User: Which surface of this Leptospira leucine-rich repeat protein does my 70-residue minibinder cover?

Target: MNFQSINIRLNKRLTILLILICFSCKLQAQSKETQTYRNLTEALQNPKDVRILNLNGSKLATLSKEIGKLQNLQVLNLGFNQLTTLPNEVGQLQNLQELNLKFNQLATLPKEIGQQQKLRKLNLYNNPIASEKIERIRKLLPKCIIYFE

Starting binder: DEEFFEELKSLSQSEAYDRLDEYYGKKYVGSEYSSSGGSFFSYMLSSLSEEYRKEYYKDVKRLQDYQQSQ

Structure prediction before any mutation:
């Protein structure tokens, strides 16, 4: 084997190895980021690690303003609670993609919900929100699919 | 189904709602249904039959009444 032939083989193997290492690191990072938190106090210990927070059925009458600290939050599940309002700080969740508010007592949402420009899915099923308020929310979030009844 | 409801009673409050969504998702969407992230089934609710929505709502209300009584 001459020097050029050996060097070409090493470059190809090194390229493949680097691709595999990068792919493995990407898969490992994705797995770490998909952890579902079910407790706001625990989530607030490492807020930038939190991607999914599930507070279904937690008997919440209000949501803490500290929710705004979860800057990397992508999925927020607040279904089956007793919420009558949301704090304006929900507008600080710049990476939020999915917000589930089904089965609450919400009559309106703060206008700051319009700051959620990455929000793709908003579930408002079984809340006492009037149709004209739903239409205002649609104007604030034109790219978001809104589920209501 | 009383056996399913007894299972729900054995779970923590938030887990019971996740299990209820999983049950109805698999029952009416199929075995490949996944409730990853806790809410996918609910996005499909408006596309389901009125009869199915009534069954789901009835079980949700029953679970809420049970948990409130605890």
């Amino acid at each position: 084997m001459n020097f050029q032939s050996i060097n070409i083989r090493l470059n190809k193997r090194l390229t493949i190895l680097l691709i595999l290492i990068c792919f493995s690191c990407k898969l490992q990072a994705q797995s770490k980021e998909t952890q579902t938190y079910r407790n706001l106090t625990e989530a607030l210990q490492n807020p930038k690690d939190v991607r999914i927070l599930n507070l279904n059925g937690s008997k919440l009458a209000t949501l803490s303003k500290e929710i705004g600290k979860l800057q990397n939050l992508q999925v927020l599940n607040l279904g089956f609670n007793q919420l009558t309002t949301l704090p304006n700080e929900v507008g600080q969740l710049q990476n939020l993609q999915e917000l589930n508010l089904k089965f609450n007592q919400l009559a309106t949402l703060p206008k700051e919900i319009g700051q959620q420009q990455k929000l793709r899915k908003l579930n408002l099923y079984n809340n006492p929100i009037a149709s004209e308020k739903i239409e205002r929310i649609r104007k604030l979030l034109p790219k978001c699919i809104i589920y209501f009844e | 189904d009383e056996e399913f409801f007894e299972e729900l009673k054995s779970l923590s409050q938030s887990e019971a709602y996740d299990r209820l969504d999983e049950y109805y998702g698999k029952k009416y969407v199929g075995s490949e249904y996944s409730s990853s992230g806790g809410s996918f089934f609910s996005y499909m609710l408006s596309s389901l039959s009125e009869e199915y929505r009534k069954e789901y709502y009835k079980d949700v209300k029953r679970l809420q009444d049970y948990q409130q009584s605890q």

Model: It covers a row of strands and adjoining loops, where asparagines and charged side chains lie beside aromatic rings. On binder helix 2, Asp18 and Asp21 pair with target Arg38 and Lys102. Helix 3 meets target Tyr125, and helix 4 rests on target Phe80 and Phe103. All structures and outcomes here are computed, not measured.

User: What does Asp18Pro/Gly37Tyr do?

Model: It scores far below the starting design. Binder Asp18 has a salt bridge to target Arg38 and hydrogen bonds to Asn54 and Asn56, while loop residue Gly37 only grazes the target. The candidate cannot be placed reliably, but proline lacks that chemistry and may distort helix 2.

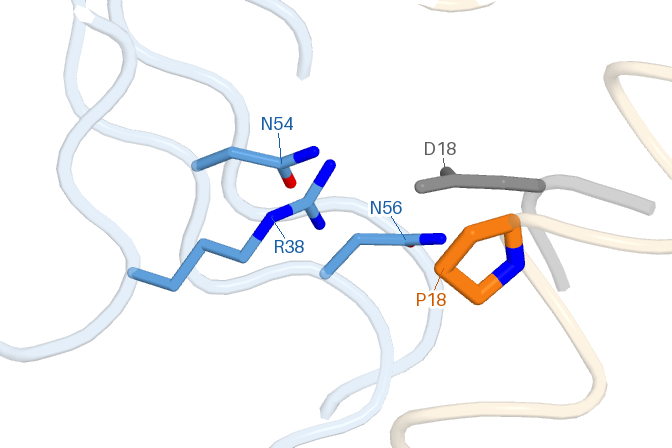
Asp18Pro, with the old side chain gray, the new one orange, and target Arg38, Asn54 and Asn56 blue. These views use one predicted model apiece and draw its polar contacts as dashes; the discussion ignores those that don't recur across predictions.

User: And Ser42Ile/Gln64Leu?

Model: This is expected to be a weaker binder than the start. Binder Ser42 brushes target Asn123, and binder Gln64 skims target Phe80 and Phe103. Such light contacts do not explain the decline, and the new arrangement is uncertain.

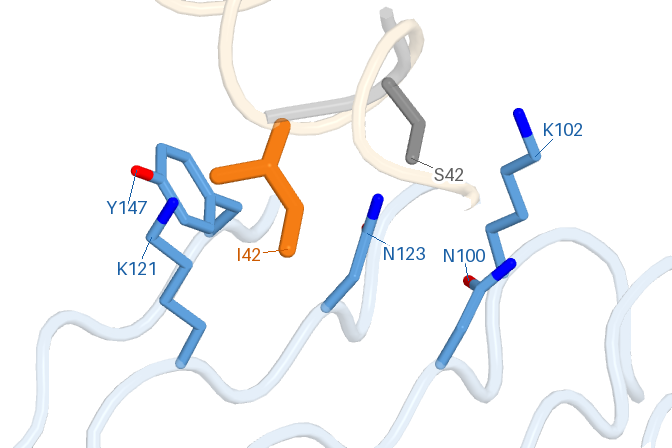
Ser42Ile overlaid on the earlier pose, near target Asn100, Lys121, Asn123 and Tyr147.

User: How about Phe41Trp/Ser46Asp?

Model: It scores above the start and becomes the best design so far. On binder helix 3, Phe41 has no consistent partner, whereas Trp41 lies against target Asn54, Asn77 and Asn100. Binder Asp46 meets target Tyr147 more closely than the serine does, and binder Ser42 joins it there. The larger indole plausibly gives extra reach, although either mutation could be responsible.

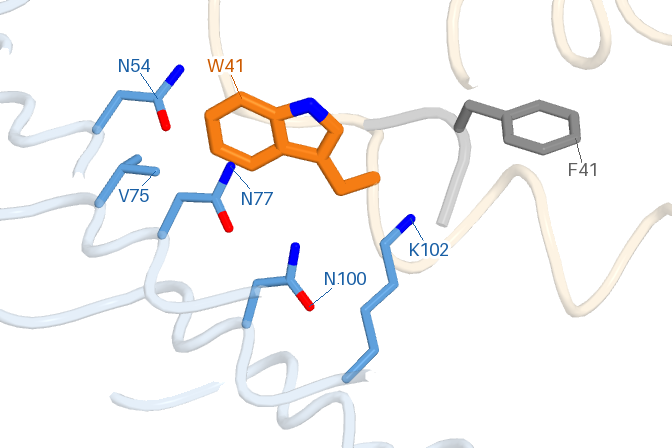
Phe41Trp, with the old binder overlaid on the new pose, near target Asn54, Asn77 and Asn100.

User: What happens on adding Asp18Ser/Leu45Phe?

Model: The pair is predicted to be deleterious. Serine cannot reproduce binder Asp18's salt bridge to target Arg38, and phenylalanine replaces a leucine resting on target Tyr125. The missing charge is a plausible cause, but no dependable structure confirms it.

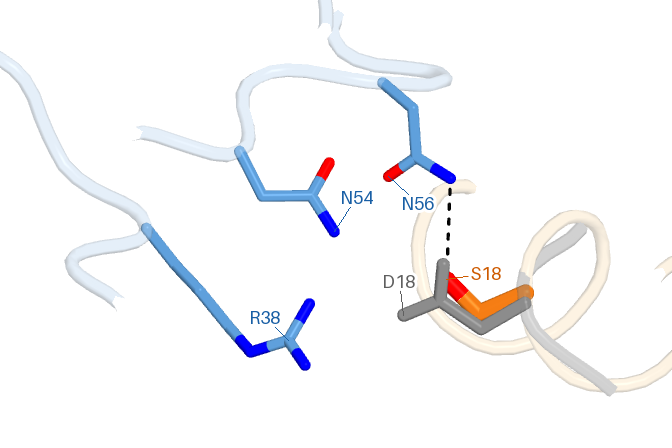
Asp18Ser beside target Arg38, Asn54 and Asn56.

User: And Arg53His/Val60Met, on helix 4?

Model: These are predicted to destabilize the complex greatly. Binder Arg53 pairs with target Glu149, and binder Val60 sits against target Phe80 and Phe103. The new contacts are unresolved, though histidine is shorter and mostly uncharged, and methionine might crowd the rings.

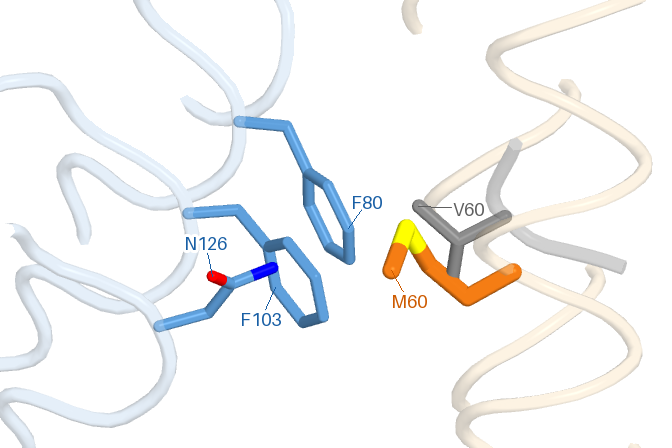
Val60Met beside target Phe80, Phe103 and Asn126.

User: How does Ser39His/Leu45Trp fare?

Model: It is predicted to be beneficial, so both mutations carry forward. Where binder Leu45 meets target Tyr125, Trp45 also covers Lys102 and Tyr147. Binder Trp41 gains target Glu98, Lys121 and Tyr147, while binder Ser42 leaves Tyr147. Binder position 39 merely trades glancing contacts with target Glu98 and Lys121 for others with Ile52 and Val75. A broad ring probably suits these tyrosines and lysine's hydrocarbon stem, though its effect is not isolated.

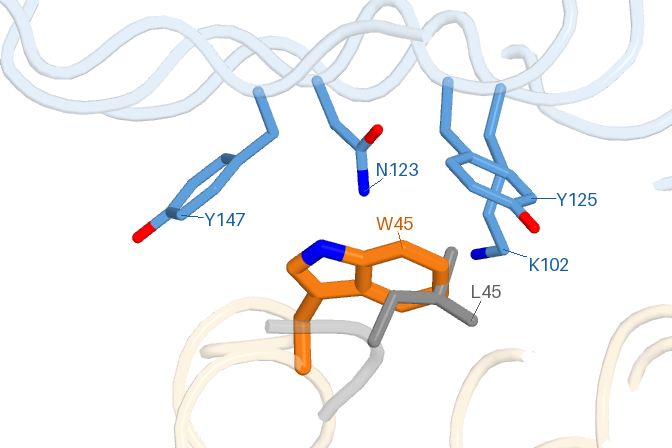
Leu45Trp among target Lys102, Asn123, Tyr125 and Tyr147.

User: What about Phe4Leu/Tyr43Gln?

Model: This candidate is expected to be a stronger binder and is now the best design so far. Neither position, on helices 1 and 3, consistently touches the target before or after. Binder Ser36 gains a backbone hydrogen bond to target Thr36, hinting at an indirect adjustment, but the contacts leave the cause open.

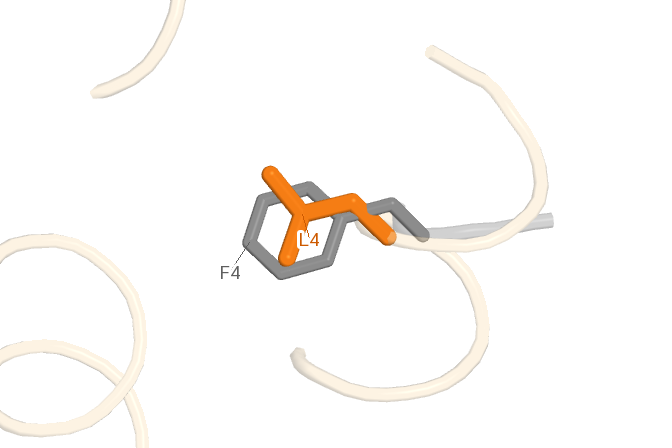
Phe4Leu, with no target residue close enough to draw.

User: From there, what does Trp41Gln/Trp45Gly do?

Model: It scores far below the best design so far. Binder Trp41 spans target Glu98, Asn100, Lys121, Asn123 and Tyr147, and binder Trp45 covers the adjoining patch. Gln41 only brushes target Lys102, and Gly45 target Asn123. Binder Ser42 and Asp46 also lose their polar links to target Glu98 and Lys121. A regained salt bridge from binder Arg53 to target Glu149 apparently cannot offset so much lost surface.

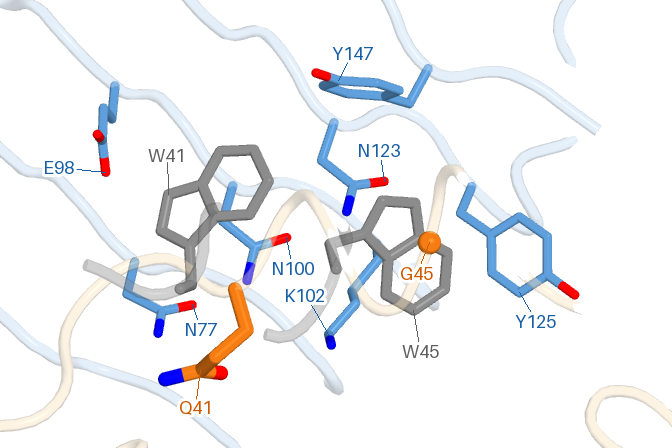
Trp41Gln/Trp45Gly near target Glu98, Asn100, Lys102, Asn123, Tyr125 and Tyr147.

User: And Phe40Ser/Tyr57Glu?

Model: It is predicted to destabilize the complex. Binder Tyr57 lies on target Phe103, Tyr125 and Asn126; glutamate loses Asn126 but keeps the rings and hydrogen-bonds to Tyr125. Binder Ser40 grazes target Glu98, where Phe40 has no regular contact, and the bond to target Thr36 disappears. A charge may suit this aromatic patch less than a ring.

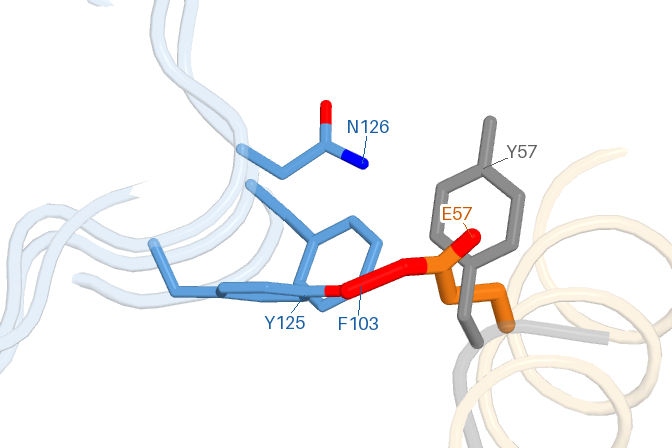
Tyr57Glu beside target Phe103, Tyr125 and Asn126.

User: What is predicted for Tyr17Leu/Arg53Ile?

Model: A much weaker binder is expected. Binder Tyr17 rests on target Gly57 and Phe80, while binder Arg53 now only skims target Tyr125 and Tyr147. That makes the lost ring the likelier cause, although the candidate's placement is unclear.

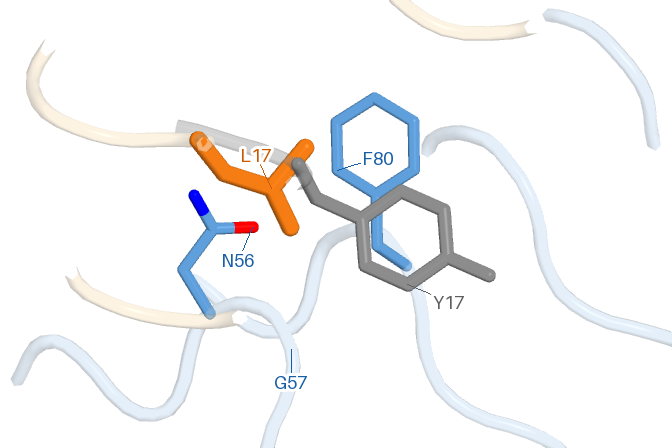
Tyr17Leu beside target Asn56, Gly57 and Phe80.

User: How about Asp18Glu/Trp45Leu?

Model: This is predicted to be strongly deleterious. Binder Glu18 keeps target Arg38 and Asn54 but loses the hydrogen bond to Asn56. Binder Leu45 gives up the tryptophan's packing and hardly reaches target Asn123, and binder Tyr56 comes off target Lys102 and Phe103. Preserving charge and hydrophobicity seems insufficient when the shapes change.

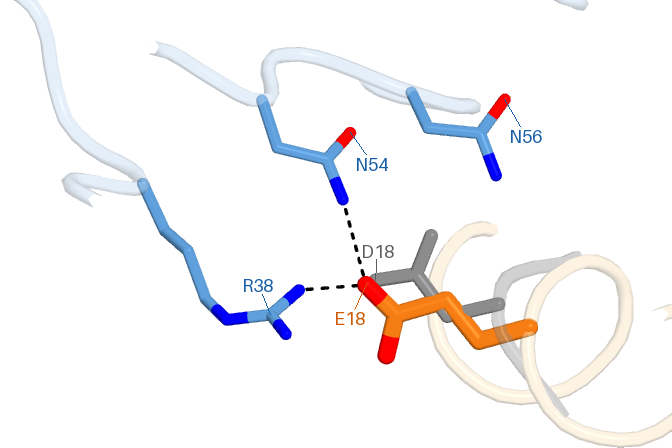
Asp18Glu beside target Arg38, Asn54 and Asn56.

User: And Gln13Phe/Tyr17Arg?

Model: It scores far below the best design so far. Binder Gln13 leans on target Lys59, next to the Gly57 and Phe80 patch under binder Tyr17. No trustworthy pose emerges, but arginine may be unwelcome near the target's lysines.

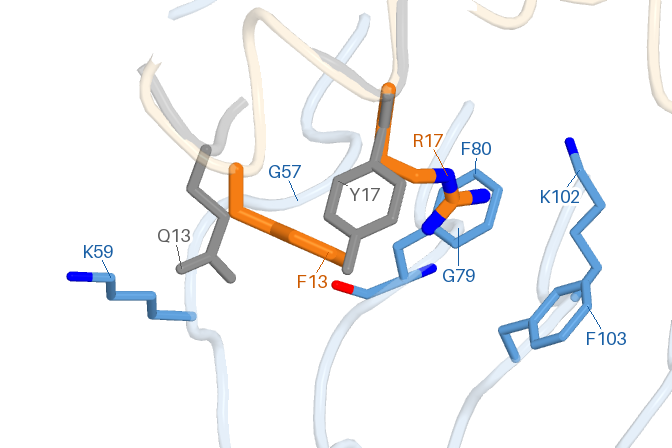
Gln13Phe/Tyr17Arg overlaid on the earlier pose, near target Gly57, Lys59, Phe80 and Lys102.

User: What does Ser36Gln/Val60Leu do?

Model: The prediction is a sharply destabilized complex. Binder Ser36 supplies the backbone bond to target Thr36, and binder Val60 fits against target Phe80 and Phe103. Larger side chains might disturb either spot, but their contacts cannot be assigned.

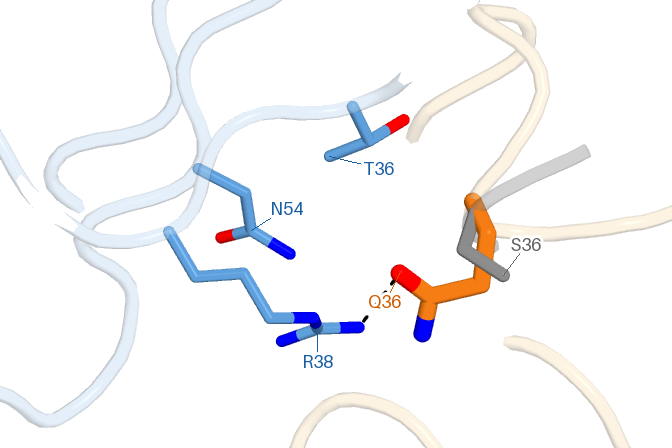
Ser36Gln beside target Thr36, Arg38 and Asn54.

User: How does Phe40Tyr/Ser42Tyr compare?

Model: It scores below the best design so far. Binder position 40 still has no lasting contact. Binder Tyr42 lies against target Glu98, Lys121 and Tyr147 but forfeits serine's hydrogen bond to Glu98. Binder Ser36, Trp41 and Tyr56 lose target Thr36, Glu98 and Lys102, respectively, suggesting that the added bulk unsettles the fit.

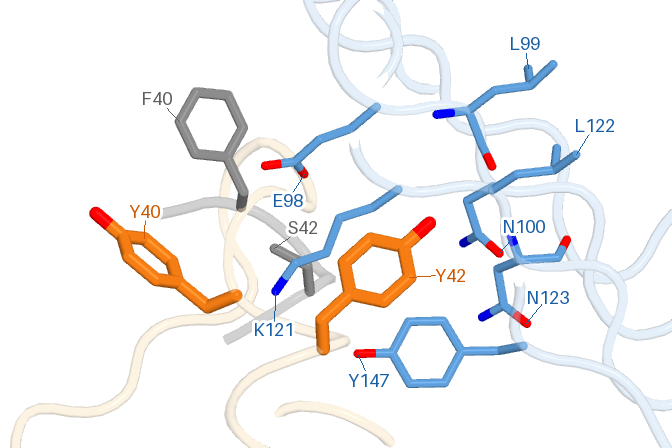
Phe40Tyr/Ser42Tyr near target Glu98, Asn100, Lys121 and Tyr147.

User: And Tyr17His/Tyr57Gln?

Model: This candidate is expected to bind far more weakly. Binder Tyr17 covers target Gly57 and Phe80, and binder Tyr57 covers target Phe103, Tyr125 and Asn126. Smaller, more polar replacements probably match these patches poorly, though the resulting geometry is uncertain.

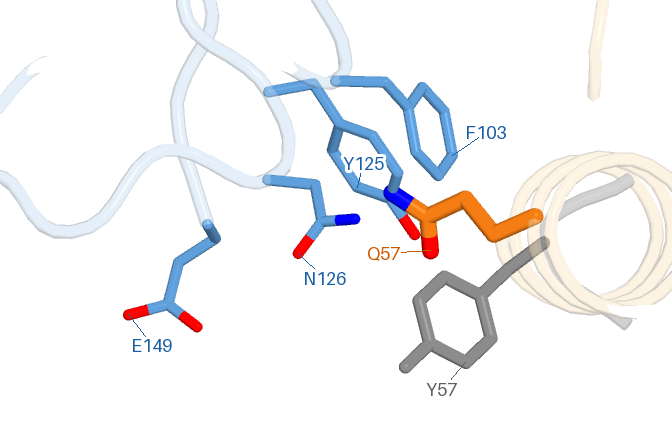
Tyr57Gln overlaid on the earlier pose, near target Phe103, Tyr125 and Asn126.

User: What about Asp21Glu/Lys61Arg?

Model: Together they are predicted to be highly deleterious. Binder Glu21 loses aspartate's salt bridge to target Lys102, and binder Arg61 loses lysine's faint contact with target Phe103 and Asn126. The binder shifts, its Trp41 exchanging target Glu98 and Asn100 for Lys102, and the bond to target Thr36 breaks. Both charges are conserved, so side-chain geometry seems to matter.

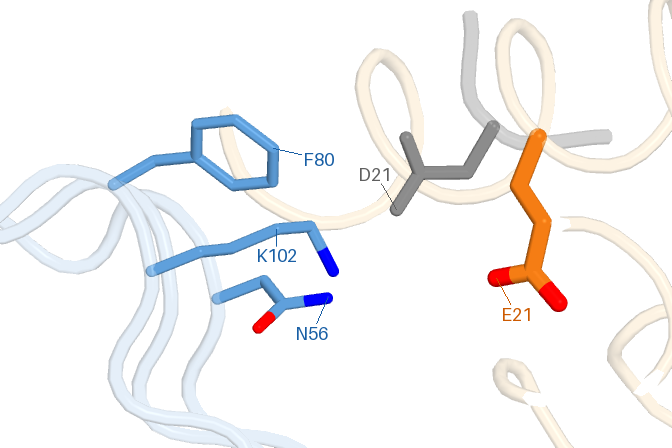
Asp21Glu beside target Asn56, Phe80 and Lys102.

User: How does Tyr17Leu/Trp41Phe fare?

Model: It scores far below the best design so far. Binder Leu17 keeps target Phe80 but loses Gly57. Binder Phe41 keeps target Glu98, Asn100 and Asn123 but misses Lys121 and Tyr147. Both replacements appear too small to span their patches.

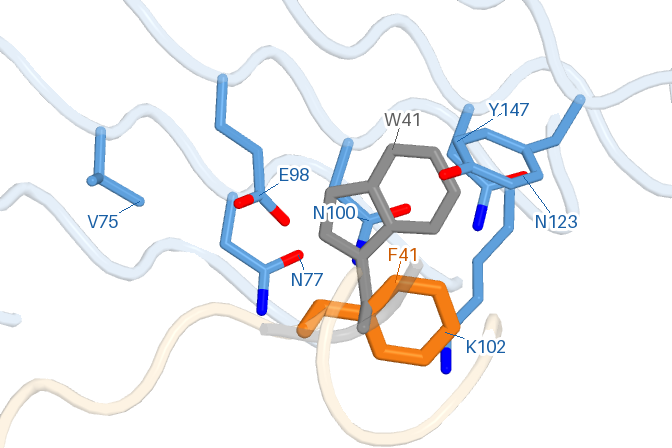
Trp41Phe near target Glu98, Asn100, Asn123 and Tyr147.

User: And Trp41Tyr/Trp45Pro?

Model: These are predicted to destabilize the complex severely. In place of the tryptophans' broad packing, binder Tyr41 just grazes target Lys102 and Asn123, and binder Pro45 finds no stable partner. Binder Asp46 loses its salt bridge to target Lys121 and hydrogen bond to Tyr147. Proline may also bend helix 3.

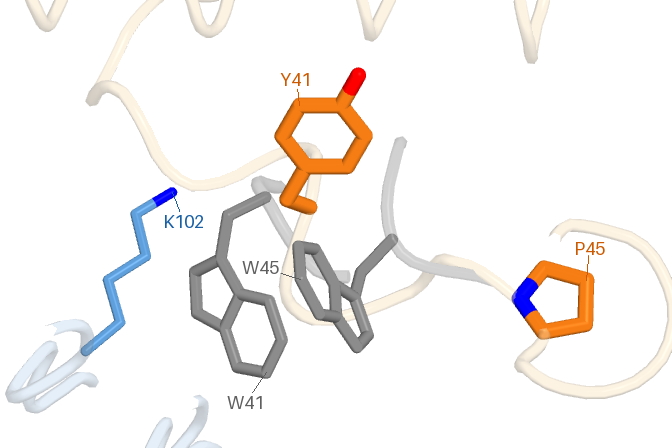
Trp41Tyr/Trp45Pro, with the old binder overlaid on the new pose, near target Lys102.

User: What does Asp18Asn/Val60Tyr do?

Model: Much weaker binding is expected. Binder Asn18 still hydrogen-bonds to target Asn54 and Asn56 but has no salt bridge to Arg38. Binder Tyr60 stays on target Phe80 and Phe103, while binder Tyr57 leaves target Tyr125. Lost charge, added bulk or both may outweigh new contacts elsewhere with target Asn56 and Asn123.

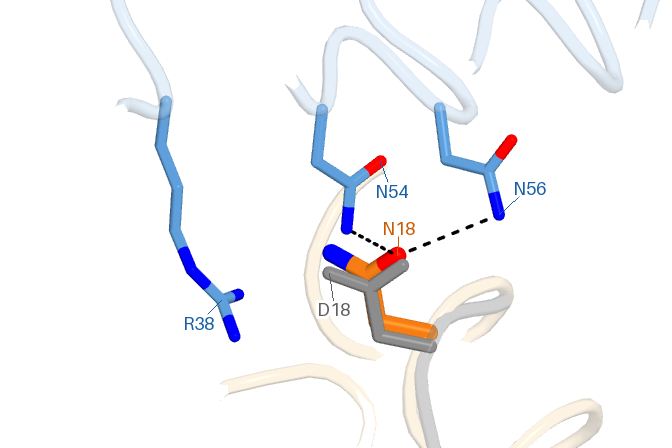
Asp18Asn beside target Arg38, Asn54 and Asn56.

User: Which design is best overall?

Model: The one carrying Phe4Leu/Ser39His/Phe41Trp/Tyr43Gln/Leu45Trp/Ser46Asp. It scores far above the start, and its interface is predicted with confidence.

Its sequence: DEELFEELKSLSQSEAYDRLDEYYGKKYVGSEYSSSGGHFWSQMWDSLSEEYRKEYYKDVKRLQDYQQSQ

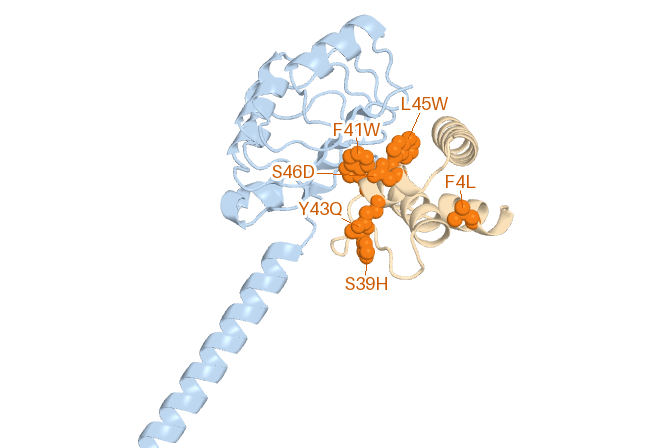
The whole final complex, with the target pale blue, the binder pale orange and the mutated side chains as orange spheres.

User: So what does this target want from a binder?

Model: The predictions favor broad aromatic packing alongside short polar side chains, though paired mutations make each position's role an inference. On binder helix 3, they favor tryptophans at 41 and 45, covering the target's strands and its Tyr125 and Tyr147. Beside them, binder Ser42 bonds to target Glu98, and binder Asp46 to target Lys121 and Tyr147.

On helix 2, they favor aspartate at 18 for target Arg38, Asn54 and Asn56, aspartate at 21 for target Lys102, and tyrosine at 17 over target Gly57 and Phe80. On helix 4, binder Tyr56, Tyr57 and compact Val60 cover the patch around target Phe80 and Phe103.

The predictions argue against shrinking the binder's interface rings, lengthening or neutralizing its helix 2 aspartates, adding bulk at 42 or 60, and putting proline into its contacting helices.